Substitutions in a nanobody against a Nocardia arthritidis carrier domain-containing protein

The target is a carrier domain-containing protein from Nocardia arthritidis, or possibly one domain of it: MVLMNTENVSAESIADNLEARVRRIGQIDANEIEFNRSVHLFEMGYLDSMGAVRLIEFIEGTYCLKLSEEQLNDSTFRSINGMARIVANILSQRNVA

The starting nanobody, numbered sequentially along its chain: QVQLVESGGGLVQAGGSLRLSCAASGSLGRIILMGWYRQAPGKERELVAAIDLFGKTNYADSVKGRFTISRDNAKNTVYLQMNSLKPEDTAVYYCNFNTARVSGGTIYQYDYWGKGTPVTVSS

The two are predicted to dock like this:
């Protein structure tokens, strides 16, 4: 199934999946007020480097893709929303098989 | 097998500059951290600079503003630009790659070290 709606709808469903996984990896309380999809996950201390590896594995496995070093170095690949847009962009470029 | 090859060390006058390089060959897995450490005679090895998989840098206080870590991810290479060198920077400099592989849900971490490159800063 490929995303057939606007880019925002595709990015939104990816962000849903990422938030759920990030909350599990980081053991983030549902009541955590400062956590949202725009915060820098690593500077805020929500994930450490092992958490980052687990999240990257989740992304690559869930969406059957490989994140490039350029994508990992992208300054927006630090928040749920930034990660979701990068993943959505990859998926939109590979054409439906 | 993984090999790390350092270059760029040598003798330099105080106030001078050197640029260290360290290239890794072989199958590394996902690089989590690349770094430079140094060890002066009779002292413990200490962190100089590190850069993580997202490009975030960390420096020892003694080198902030003078040293810059950078990398070329396509070449599995890390660099250390050392400016305004002081005699206190004299040491053997080692590169370090920390990597991970995920297999069957388990994370396996690996730690690779170069053989070291001597840096001597004369007065």

All structures here are computed rather than measured, as is every judgement that binding rises, falls or holds steady.

The first round changes the binder's CDR3, with I to V at position 107 and Q to D at position 109. The variant shows no predicted gain or loss, and the starting design remains the parent. I107 lies against target M50, V53 and R54, and the shorter valine gives up V53. D109 meets target M50 as the glutamine does, and binder G55 gains a backbone hydrogen bond to target N73, so small losses and gains may cancel.

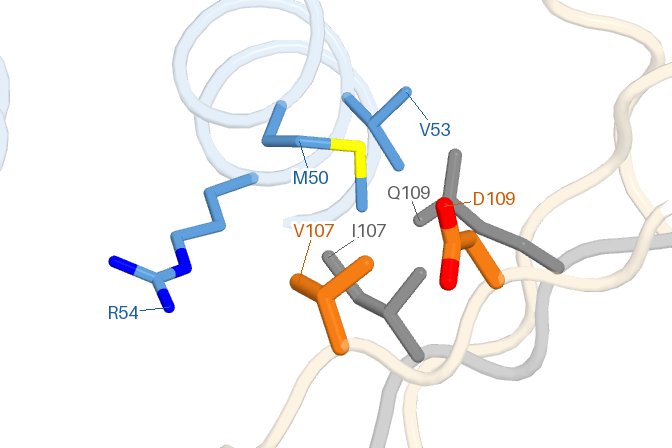
I107V and Q109D near target M50, V53 and R54, with old side chains gray, new ones orange and target residues blue. Here and below, any dashes link polar atoms that lie close in one sampled model; a bond that most other predictions lack is treated as absent in the text.

Round 2 makes two substitutions in CDR2, L to N at position 53 and G to L at position 55. Modelled with the target, the variant appears a far weaker binder and is dropped. In the parent, L53 grazes target V53, I56, L72 and N73, and G55 grazes target N73. The variant cannot be placed reliably, but a polar amide may suit this largely nonpolar patch poorly, and leucine may crowd the space glycine leaves.

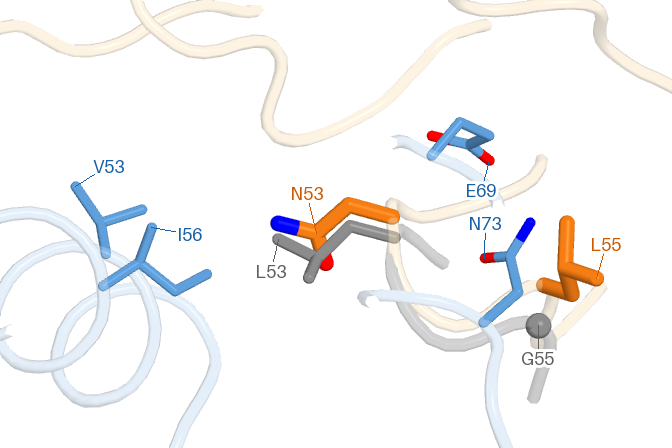
L53N and G55L near target V53, I56, E69 and N73.

Should the binder carry R to K at position 30, in CDR1, and G to E at position 55, its predicted affinity falls, so the parent stays. R30 rests against target I56 and forms a salt bridge with E60, close to the like-charged K66. The variant's position on the target is uncertain. Lysine keeps the charge but lacks arginine's reach and broad hydrogen-bonding group, although the loss of glycine could equally be responsible.

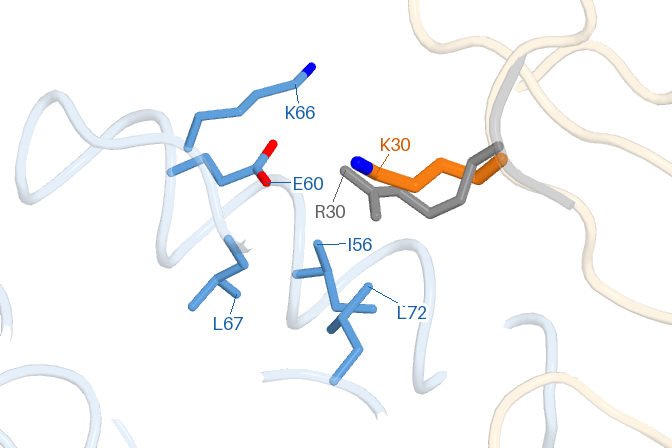
R30K near target I56, E60, K66, L67 and L72.

Round 4 pairs L to K at position 53 with F to Y at position 54. This variant is predicted to bind far worse and is discarded. The parent's F54 sits among target F42, A52, L72, F77 and R78, with a backbone hydrogen bond to R78. No dependable model of the new complex emerges. Both substitutions bring polar groups to a mostly hydrophobic surface, where shedding their water is probably costly.

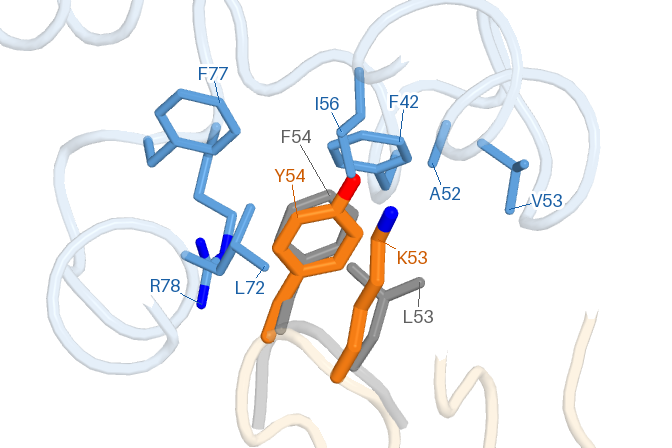
F54Y and L53K, overlaid on the parent's pose, with target F42, A52, V53, I56, L72, F77 and R78.

With L to I at position 53 and Q to I at position 109, the modelled binder appears weaker and is set aside. The parent's light contacts through L53, and that of Q109 with target M50, have no trustworthy counterpart in the variant. Both new residues are nonpolar, like the surfaces they would face, so the contacts do not explain the decline.

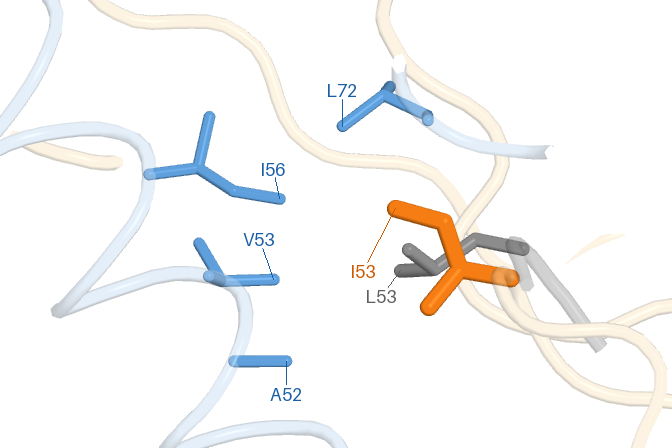
L53I near target A52, V53, I56 and L72.

If the binder takes R to L at position 30 and V to I at position 102, its expected affinity drops, and the parent is retained. The variant's binding mode is unresolved. Isoleucine only modestly enlarges V102, which touches target E57 from CDR3. Leucine cannot form the salt bridge of R30 with target E60, making that the likelier cost.

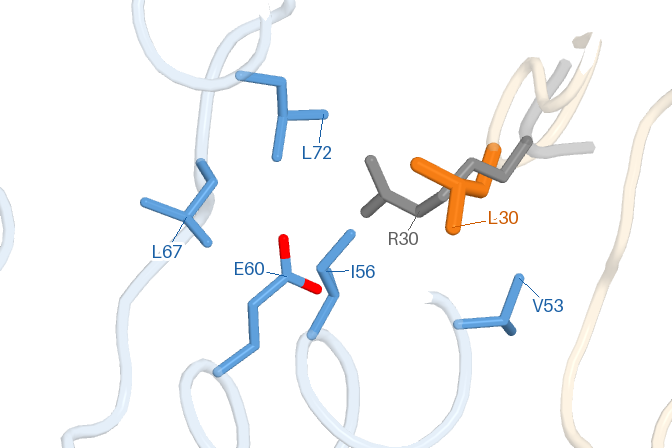
R30L near target V53, I56, E60, L67 and L72.

Round 7 introduces L to D at position 53 and F to V at position 54. Predicted binding is far worse, and neither is kept. No credible placement is found, but valine is presumably too small to span target F42, A52, L72 and F77 as the phenyl ring does, while aspartate puts a charge beside nonpolar residues.

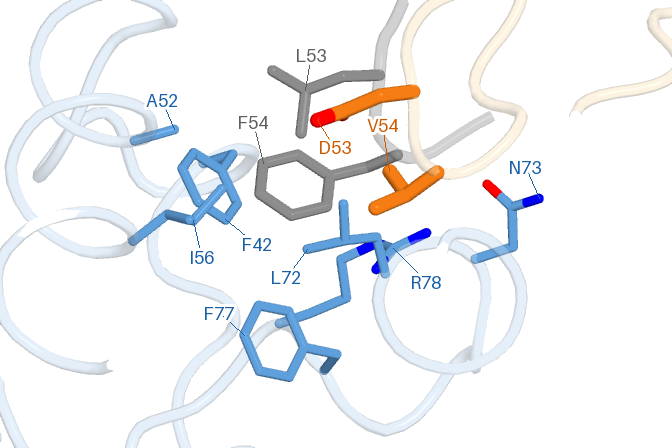
F54V and L53D, overlaid on the parent's pose, with target F42, A52, I56, L72, N73, F77 and R78.

The variant with V to R at position 102 and Y to R at position 108 appears a stronger binder in the model and becomes the parent. R102 only brushes target E57, which valine contacts more fully, and position 108 has no lasting target contact with either residue. Elsewhere, binder A100 gains contact with target M50, and I107 with E57. A positive charge near E57 or a resettling of CDR3 may help, but neither substitution is tested alone.

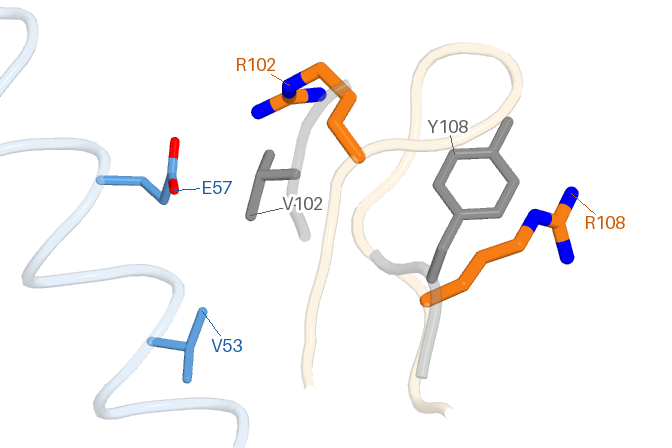
V102R and Y108R near target V53 and E57.

Should this parent acquire I to F at position 32 and Q to P at position 109, its predicted affinity falls steeply, so both are rejected. I32 in CDR1 lies against target V53, and Q109 against M50. The variant has no well-defined position on the target. The ring may be too large for the space beside V53, or proline may distort the CDR3 backbone.

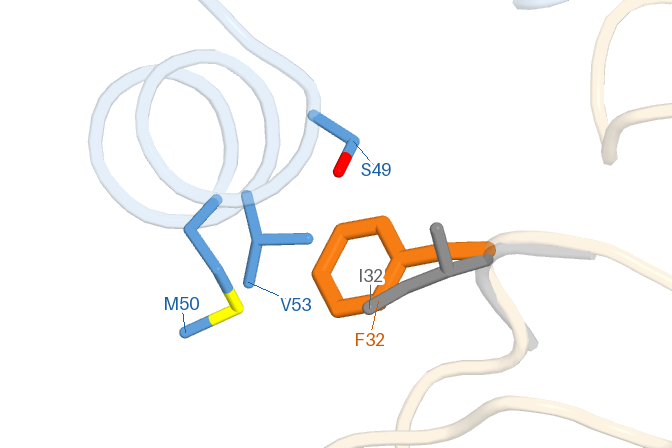
I32F, overlaid on the parent's pose, with target S49, M50 and V53.

Round 10 combines I to V at position 31, T to V at position 106 and I to L at position 107. The variant is predicted to bind better and replaces the parent. Positions 31 and 106 make no consistent target contact before or after, and L107 meets the same target residues as isoleucine: M50, V53, R54 and E57. Leucine may fit this helical surface better, or the valines may shape the loops, but the contacts do not settle the cause.

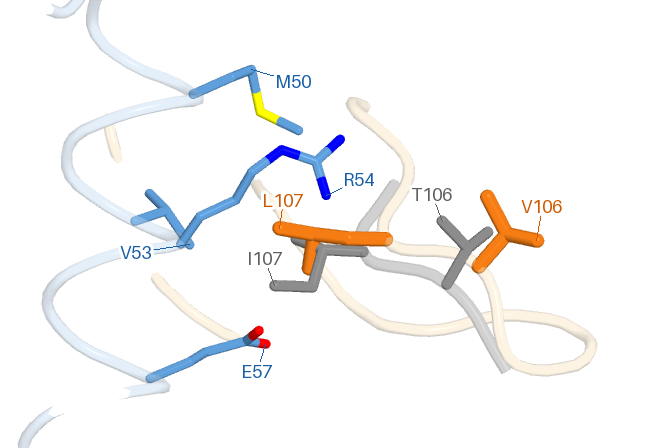
I107L and T106V near target M50, V53, R54 and E57.

With I to L at position 32 and R to Y at position 102, the binder is modelled as weaker, and the parent stands. L32 extends its contact from target V53 to S49 and M50. However, the parent's R102 now forms a salt bridge with target E57, despite the nearby positive R54, and tyrosine makes no sustained contact. Binder R30 picks up a bridge to E57 instead. The result suggests that neither this nor the wider contact of L32 compensates for losing R102.

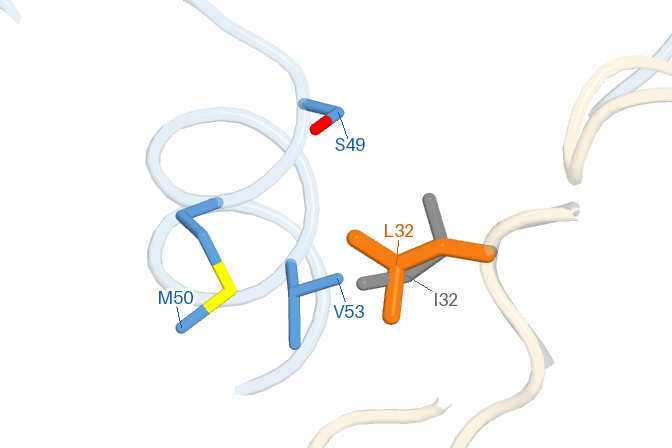
I32L near target S49, M50 and V53.

If the binder carries L to N at position 53 and L to Y at position 107, its computed affinity falls sharply, and the variant is abandoned. The complex cannot be modelled with confidence. Tyrosine may be too bulky where L107 meets target M50, V53, R54 and E57, but N53 also features in the large decline of round 2 and could account for this one.

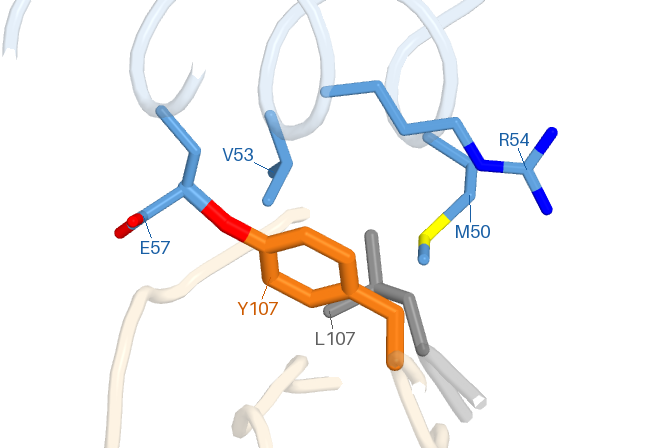
L107Y near target M50, V53, R54 and E57.

Round 13 tests F to I at position 54 and G to N at position 55. The variant is expected to bind far worse and is dropped. I54 retains target F42 and R78 and has a backbone hydrogen bond to R78, but loses A52, L72 and F77. N55 leans against target N73 without the backbone hydrogen bond that the parent's G55 makes. Hydrophobicity alone therefore seems insufficient at position 54, though the glycine substitution may share the cost.

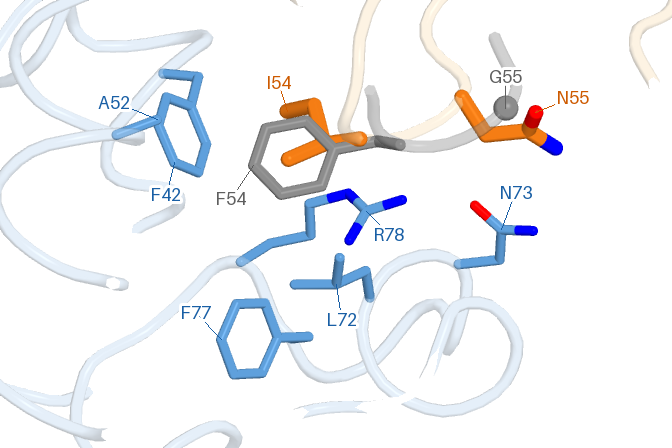
F54I and G55N near target F42, A52, L72, N73, F77 and R78.

The variant with R to T at position 30 and A to Y at position 100 appears far weaker in the modelled complex and is not kept. T30 still touches target V53 but loses I56 and the salt bridge with E60. Y100 adds target S49 to alanine's contacts with M50 and V53, and binder L53 gains I56. Meanwhile, binder L107 loses target M50 and R54, and the binder's framework N73 loses a hydrogen bond to target E69. The large ring may displace its neighbours, compounding the lost charge pair.

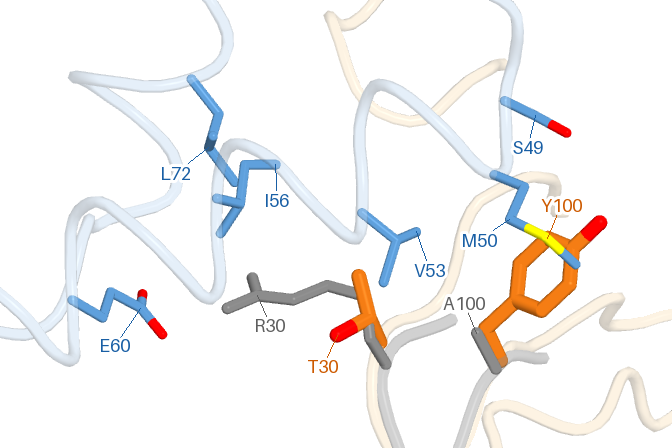
A100Y and R30T near target S49, M50, V53, I56, E60 and L72.

Should the binder carry F to K at position 54 and G to R at position 55, its predicted affinity falls greatly, leaving the parent in place. No reliable arrangement is obtained. Lysine would put a charge into the hydrophobic pocket, beside the positive target R78, and arginine would add bulk where the G55 backbone bonds to target N73. Either could disrupt the CDR2 contact.

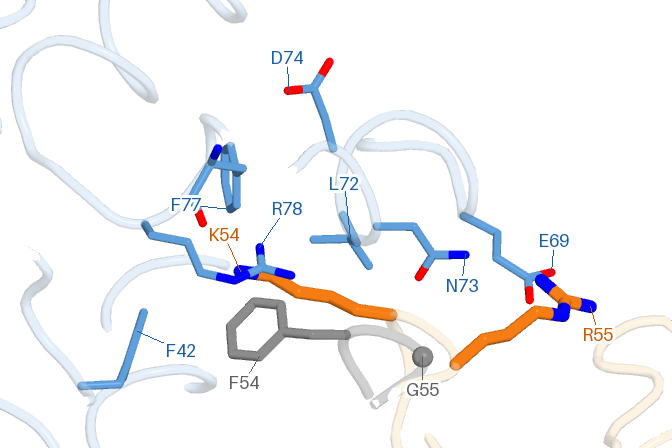
F54K and G55R, overlaid on the parent's pose, with target F42, E69, L72, N73, D74, F77 and R78.

Round 16 brings L to W at position 53 and R to E at position 108. Predicted binding is much worse, and the variant is discarded. W53 presses against target V53, I56 and L72, which leucine only skims, but binder F54 loses target L72 and F77. Position 108 remains at the fringe of target M50. Tryptophan seems to gain contact at the expense of F54, although the charge reversal may also contribute.

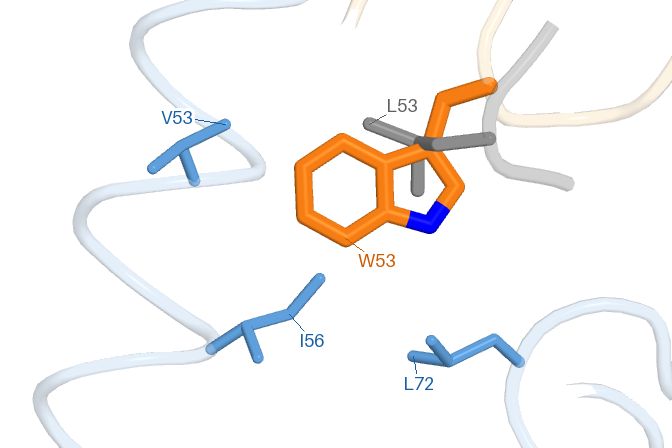
L53W near target V53, I56 and L72.

With M to V at position 34, in CDR1, and R to I at position 108, the modelled binder appears stronger and becomes the parent. Position 34 has no regular target contact with either residue, and I108 only grazes target M50, as arginine does. Binder L53 settles against target I56, while F54 loses target L72 and binder N73 loses its side-by-side packing with target E69. These shifts do not clearly explain the gain, which may arise indirectly through loop shape.

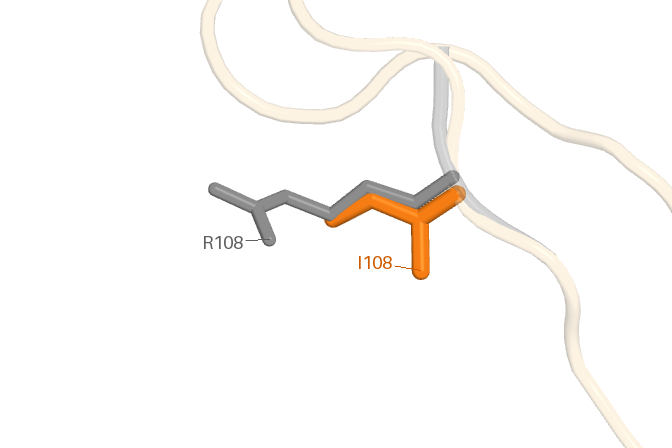
R108I, with no target residue close enough to be drawn.

If the binder takes R to I at position 30, L to W at position 53 and F to H at position 54, its expected affinity drops steeply, and all are rejected. The variant's placement is doubtful. It forfeits the salt bridge with target E60, adds bulk beside target I56 and offers the pocket a smaller, more polar ring, and these effects cannot be separated.

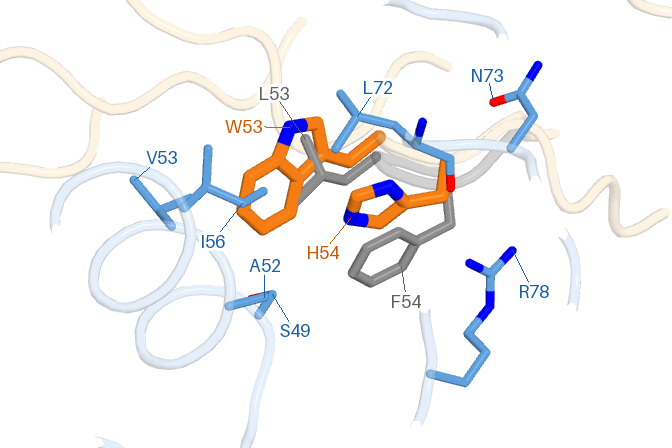
F54H and L53W, overlaid on the parent's pose, with target S49, A52, V53, I56, L72, N73 and R78.

Round 19 joins F to Q at position 54 with L to V at position 107. The variant is predicted to bind far worse, and the parent is unchanged. There is no dependable structure for it. Valine would shorten the side chain facing target M50, V53 and R54, but is tolerated in round 1. Replacing the ring that meets target F42, A52, F77 and R78 with a polar amide is thus the more probable cause.

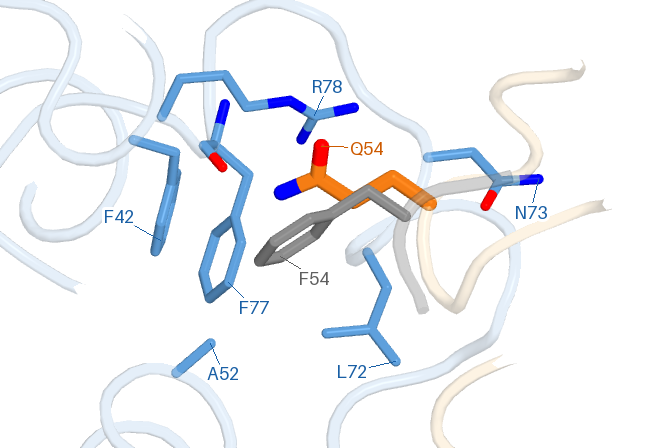
F54Q, overlaid on the parent's pose, with target F42, A52, L72, N73, F77 and R78.

The best design is the round 17 variant, which is predicted to bind far better than the start, with moderate confidence in its modelled interface. It carries I31V, M34V, V102R, T106V, I107L and Y108I, the last by way of arginine.

Its sequence is: QVQLVESGGGLVQAGGSLRLSCAASGSLGRVILVGWYRQAPGKERELVAAIDLFGKTNYADSVKGRFTISRDNAKNTVYLQMNSLKPEDTAVYYCNFNTARRSGGVLIQYDYWGKGTPVTVSS

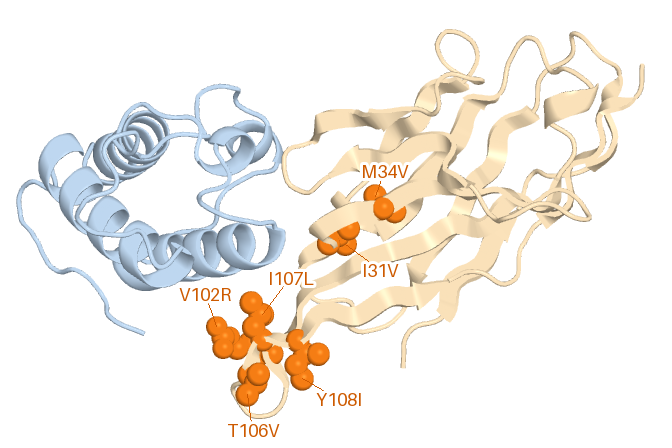
The whole final complex, with the target pale blue, the binder pale orange and side chains that differ from the start shown as orange spheres.

For this target, the predictions favor phenylalanine at binder position 54, in the pocket formed by target F42, A52, F77 and R78. They favor leucine at 53 against target I56, and glycine at 55, whose backbone bonds to target N73. Target M50 and V53 suit small or medium aliphatic side chains, supplied by binder I32, A100 and L107, with Q109 also meeting M50. Acidic residues around this patch suit arginine: binder R30 pairs with target E60, R102 with E57 and framework R71 with E69, to which binder N73 also hydrogen-bonds.

The predictions disfavor replacing R30 or any of positions 53 to 55, placing polar or charged side chains at the hydrophobic pocket, and putting large rings at 32, 53, 100 or 107, even where they add contacts. Binder positions 31, 34, 106 and 108 touch the target little or not at all, yet all change in rounds with predicted gains and end as valine or isoleucine. Because every round combines substitutions, these preferences for individual positions remain inferences.